# Designing a minibinder against a nucleotidyl transferase domain protein

Our starting design is a 92-residue helical minibinder that lies with its first two helices against a polymerase nucleotidyl transferase domain-containing protein from an Actinomycetes bacterium.

Target: MKNKLEELKVERVTIIELAKKHKAFNVAVFGSVARGNENSKSDIDFLVDFELGASLIDQAALRIDLCELLETEIDLISRKALRASDRNILQDAIYI

Starting design: SMFRSLARILRRLIELLEDEDPDDEEVVEVYRDKAESLVENADAIAERIDSDEIKEKLEAARDKAAEAIEEDSVEIAKEAAENYVEIFEILQ

The predicted pose of the binder on its target:
């Protein structure tokens, strides 16, 4: 079974380029992929920052591009939406 | 699709904040930011909709988002976001 974290590392430059295209930066993964306990059907959980002026359309477009690139379901969360109580997400995060 | 992605993003946001204090300044700011984005993007979203009935629902949801901004209300913003999710799920 292909390790999703290794696939993300192979695609790192493309992921960063897609993020930049949609006003996103500081791309990280969290959840089962970051912990190394995903299966082939697991979603990939991304955590990103968005530039000032980015919109929901930018977030949706980035999700679409990542789904296409990685051929799997993507959850995309803006880091701004996290609070201190979400620190387990922040602790798991692996920056691309 | 764009509508599937929009619904998923908004639904995840609602879930992330579901148990949070609606008077918490960070929670208010996050919902206000999303309400502003919903208002700002309503025309672009409407251009992708063929149904006049659904466009009317979208316009009502946009008005709710604008009300949330004016009132600085997490509860109204959550309702607006849920209305947008319902519309997107119909269209996905």
């Amino acid at each position: 079974m292909k390790n999703k974290l290794e696939e993300l590392k192979v695609e790192r430059v493309t992921i960063i380029e897609l993020a930049k295209k949609h006003k996103a930066f500081n791309v990280a993964v969290f959840g089962s992929v970051a912990r190394g306990n995903e299966n082939s059907k697991s979603d990939i959980d991304f955590l990103v920052d968005f530039e000032l002026g980015a919109s929901l359309i930018d977030q949706a477009a980035l999700r679409i591009d990542l789904c296409e690139l990685l051929e799997t379901e993507i959850d995309l969360i803006s880091r701004k939406a996290l609070r201190a109580s979400d620190r387990n997400i922040l602790q798991d995060a692996i920056y691309i | 699709s764009m509508f599937r992605s929009l619904a998923r993003i908004l639904r995840r946001l609602i879930e992330l904040l579901e148990d949070e204090d609606p008077d918490d300044e960070e929670v208010v700011e996050v919902y206000r930011d999303k309400a502003e984005s919903l208002v700002e993007n309503a025309d672009a979203i409407a251009e992708r909709i063929d149904s006049d009935e659904i466009k009317e629902k979208l316009e009502a949801a946009r008005d709710k988002a604008a009300e949330a901004i004016e009132e600085d209300s997490v509860e109204i913003a959550k309702e607006a976001a849920e209305n947008y999710v319902e519309i997107f799920e119909i269209l996905q």

Binder L6, L10, K34 and L38 gather around target L56. Binder R8 pairs with target D43, E73 and D75, while binder E20, D24 and E26 pair with target R83. Every structure and effect on binding here is computed, not measured.

## 1. L38F

Does L38F retain, exceed or fall short of the starting design's binding? It is predicted to fall far short. Phenylalanine in the binder's second helix touches target L56, as leucine does, while binder S5 shifts its hydrogen bond from target R63 to the A60 backbone. The ring may fit poorly enough to nudge the binder.

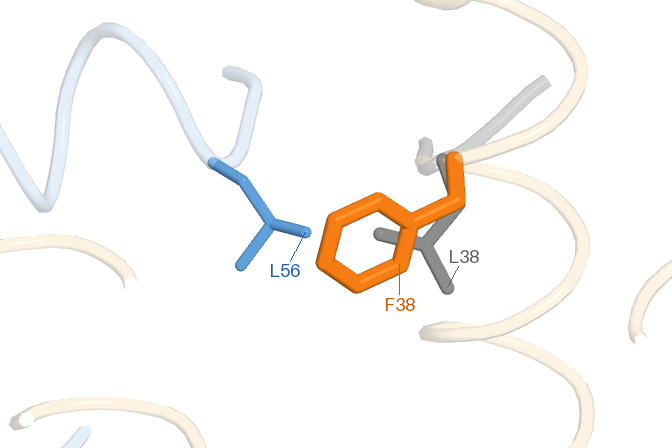
L38F beside target L56, with the old side chain gray, the new one orange and target residues blue. Each close-up shows one of several predicted models, with close polar atoms joined by dashes; the text counts only contacts that most of the models share.

## 2. L16M

Does L16M damage the interface? No, predicted binding holds about level. In the first helix, leucine rests on target A81 and L82, whereas methionine reaches I77. Binder R12 gains a salt bridge to target D45, while binder D24 and V27 lose target R83. These changes may cancel, and leucine stays.

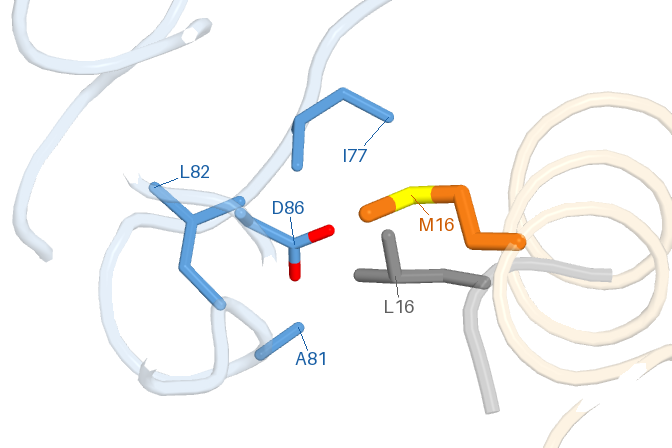
L16M with target I77, A81, L82 and D86.

## 3. L10F

What verdict would you give L10F? Very unfavourable: predicted binding drops sharply. Either side chain reaches target L56 from the first helix, but with phenylalanine, binder R8 loses its bonds to target D43 and the I74 backbone. Despite new contacts at target R83, the extra bulk seems to unseat the helix.

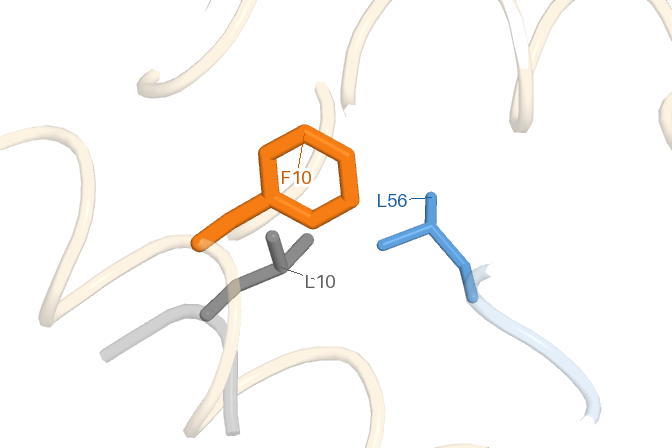
L10F beside target L56.

## 4. E20F

How does E20F compare with the best design so far? Its predicted binding is much weaker. This loop glutamate forms a salt bridge with target R83 and a hydrogen bond with S85. Phenylalanine can make neither and finds no stable contact, suggesting that this spot suits a polar side chain.

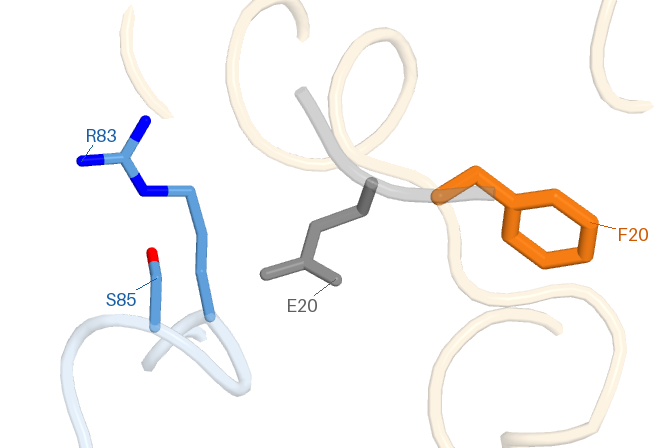
E20F with target R83 and S85.

## 5. D24F

Does D24F harm binding? Yes, severely, according to the prediction. The loop aspartate pairs with target R83, and the variant has no reliable placement on the target. An exposed ring may suit this loop badly, but there are no dependable contacts to show why.

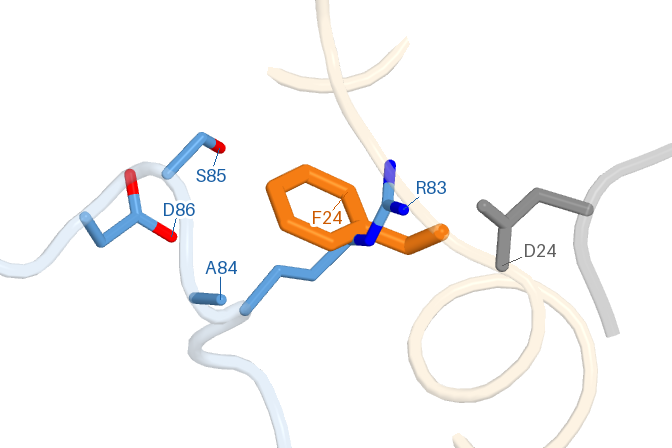
D24F laid onto the earlier design's pose, near target R83, A84, S85 and D86.

## 6. L38P

How would you judge L38P? Predicted binding falls steeply. Leucine rests against target L56, but the proline variant cannot be positioned with confidence. Proline lacks the backbone hydrogen that a helix uses for bonding, so it may distort the second helix.

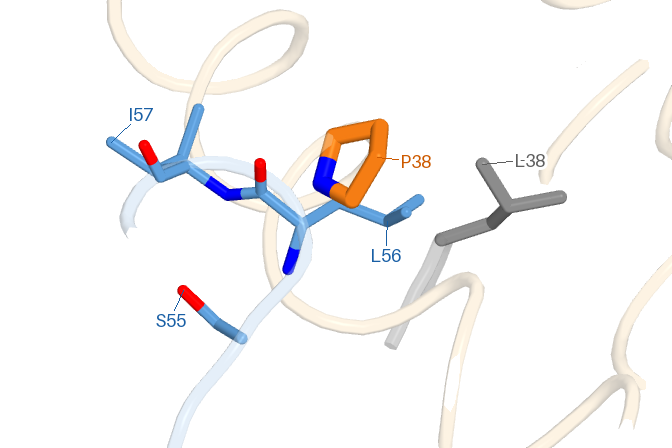
L38P laid onto the earlier design's pose, near target S55, L56 and I57.

## 7. L38N

Can L38N match the best design so far? No, it is predicted to bind far less well. Asparagine only grazes target L56, and binder V27 and V30 lose target R83 and A81. A small polar amide probably cannot replace leucine's hydrophobic packing.

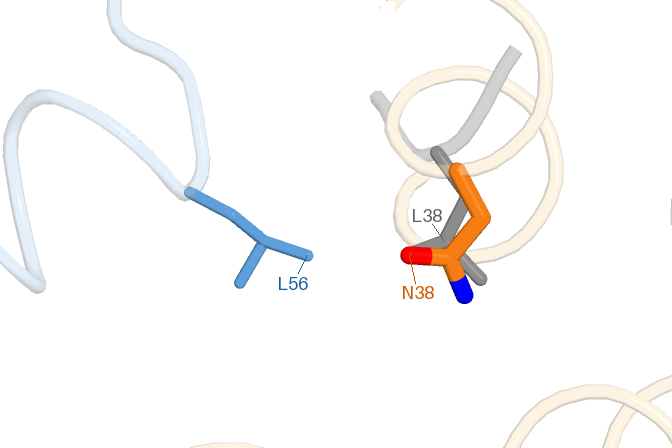
L38N beside target L56.

## 8. K34Y

Does the interface suffer with K34Y? No, binding is predicted to improve. Lysine in the second helix touches target L56; tyrosine keeps that contact and adds packing and a hydrogen bond to Q59. Its broad ring plausibly covers this patch better. The gain comes even though binder E20 and D24 lose their salt bridges to target R83, so those pairs appear dispensable. We carry Y34 forward.

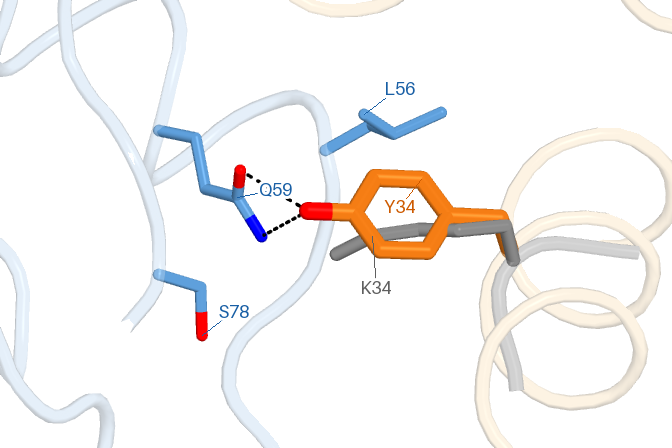
K34Y with target L56, Q59 and S78.

## 9. L38F with Y34 present

What is your verdict on L38F in this background? Unfavourable: predicted binding goes down. Phenylalanine again replaces leucine against target L56, with no other contact changes to explain the loss. Together, the substitutions here suggest that leucine's shape matters as well as its hydrophobicity.

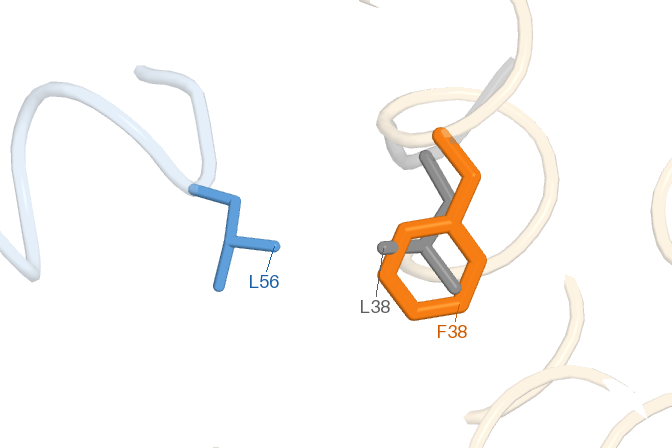
L38F beside target L56.

## 10. S37D

Where does S37D stand against the best design so far? It exceeds it in predicted binding. Serine in the second helix hydrogen-bonds to the backbone of target L56. Aspartate preserves that bond and adds packing on S55 and L56. Its carboxylate is a good acceptor for backbone NH groups, which may explain the gain. Binder Y34 now touches target K80 and gives up its hydrogen bond to Q59. We keep D37 alongside Y34.

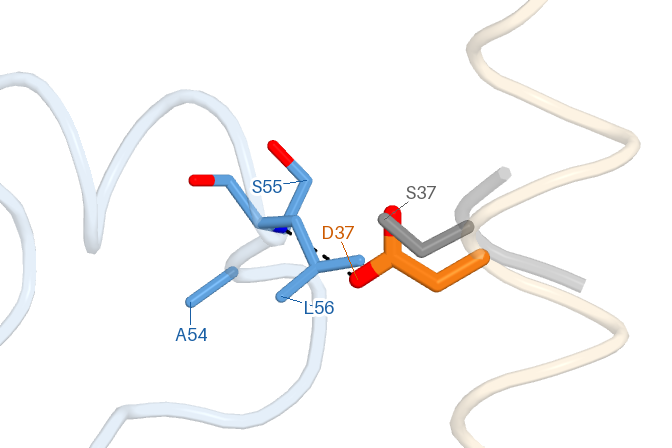
S37D with target A54, S55 and L56.

## 11. S5W

Would S5W weaken the interface? Yes, predicted binding suffers badly. Serine in the first helix sits against target A60 and R63, hydrogen-bonding to the latter. Tryptophan also reaches I64, C67 and I74, but loses that bond, and binder R8 loses its salt bridge to target D75. The wider contact apparently comes at the cost of fit.

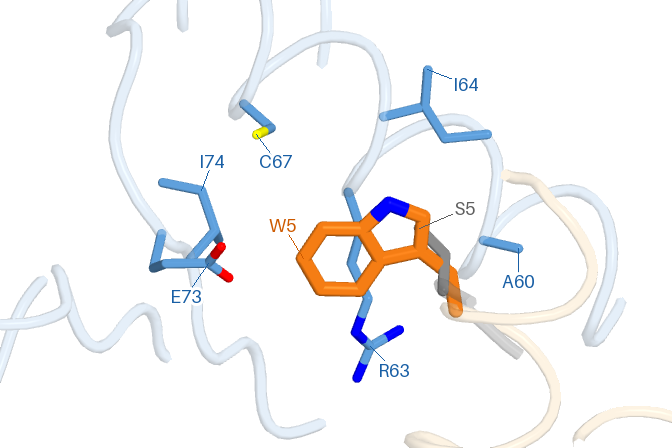
S5W with target A60, R63, I64, C67, E73 and I74.

## 12. L16F

How would you rate L16F? Unfavourable, with lower predicted binding. Leucine now rests on target I77 and L82, while phenylalanine leaves I77 and lies against A81, L82 and R83. Since methionine is tolerated, this site may prefer a flexible aliphatic chain to a rigid ring.

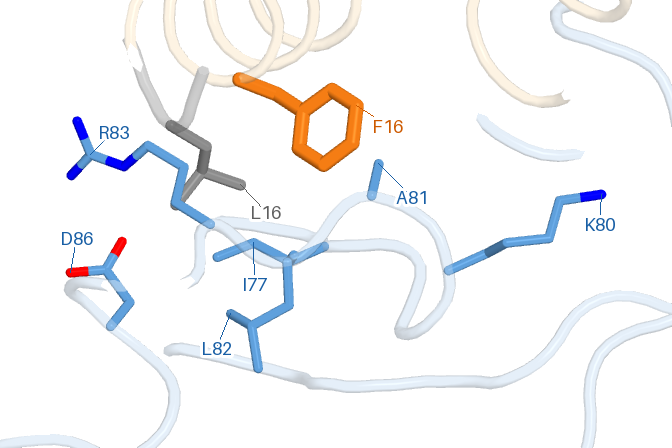
L16F with target I77, A81, L82 and R83.

## 13. E70K

Does E70K raise, lower or preserve binding? Predicted binding is about the same. Neither side chain in the binder's third helix makes steady contact with the target, which probably explains why reversing the charge matters so little. Glutamate stays.

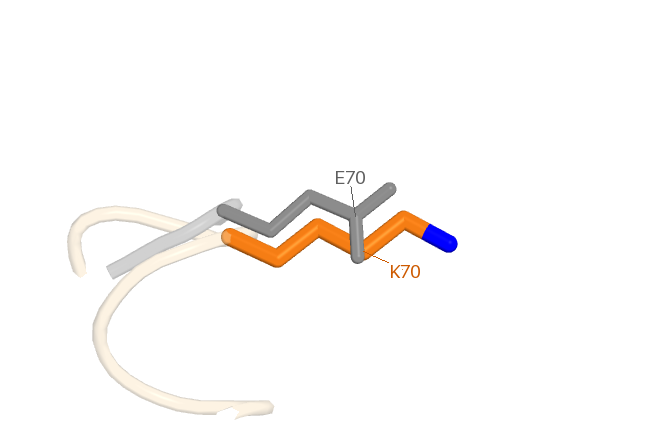
E70K, with no target residue close enough to draw.

## 14. S5Y

Is S5Y damaging? Yes, predicted binding is far poorer. Serine fits against target A60 and R63, whereas the tyrosine variant has no trustworthy pose. Taken with tryptophan, this suggests too little room for a large ring, even one bearing a hydroxyl.

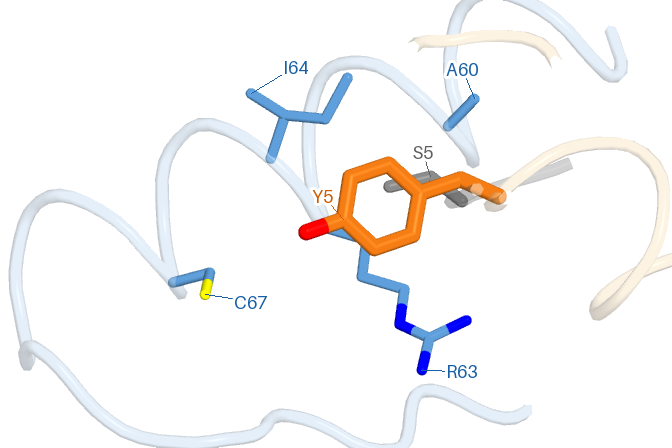
S5Y laid onto the earlier design's pose, near target A60, R63, I64 and C67.

## 15. I76S

What do you make of I76S? It is neutral, with predicted binding essentially flat. This position in the binder's fourth helix has no lasting target contact as either isoleucine or serine, so the interface has little to lose. Isoleucine stays.

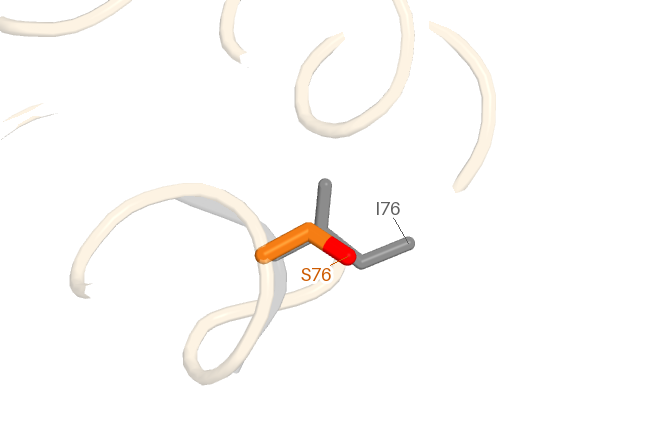
I76S, with no target residue close enough to draw.

## 16. V30L

Does V30L retain, exceed or fall short of the best design so far? It roughly retains its predicted binding. Valine in the second helix touches target A81. The longer leucine also reaches K80, but binder L10 loses target L56, perhaps offsetting the gain. Valine stays.

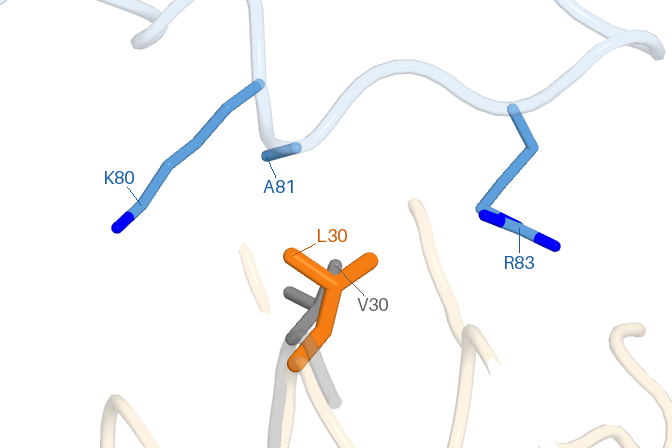
V30L with target K80, A81 and R83.

## What this target wants

The best design overall carries K34Y and S37D. It has a confidently modelled interface and is predicted to bind far better than the start.

Final design: SMFRSLARILRRLIELLEDEDPDDEEVVEVYRDYAEDLVENADAIAERIDSDEIKEKLEAARDKAAEAIEEDSVEIAKEAAENYVEIFEILQ

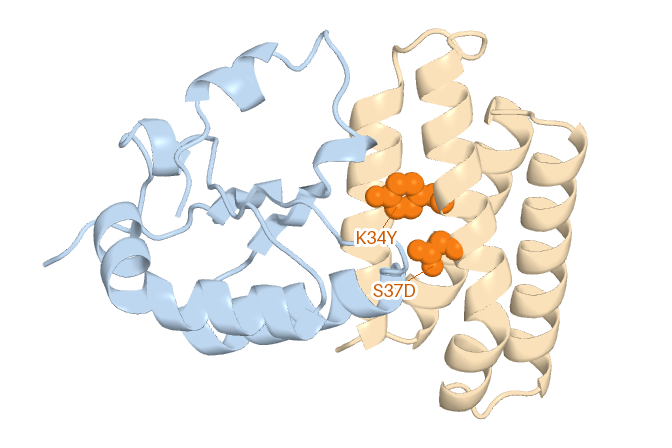
The final complex, with the target pale blue, the binder pale orange and the substituted side chains as orange spheres.

The predictions favour a close-fitting cluster around target L56: leucines at binder positions 10 and 38, tyrosine at 34, and aspartate at 37 to engage the target backbone. They favour a small serine at binder position 5, against target A60 and R63, and leucine or methionine at 16, near target I77 and L82. Binder position 30 accepts valine or leucine.

Around this cluster, the modelled interface keeps binder R8 paired with target D43, E73 and D75, binder D33 with target K80, and binder E26 with target R83, though these binder positions are not varied here. The acidic loop residues at binder positions 20 and 24 fare better than phenylalanine, even though their salt bridges need not persist.

The predictions argue against the aromatic rings tried at binder positions 5, 10, 16, 20, 24 and 38, and against proline or asparagine at 38. The substitutions away from the interface, at 70 and 76, offer no predicted gain.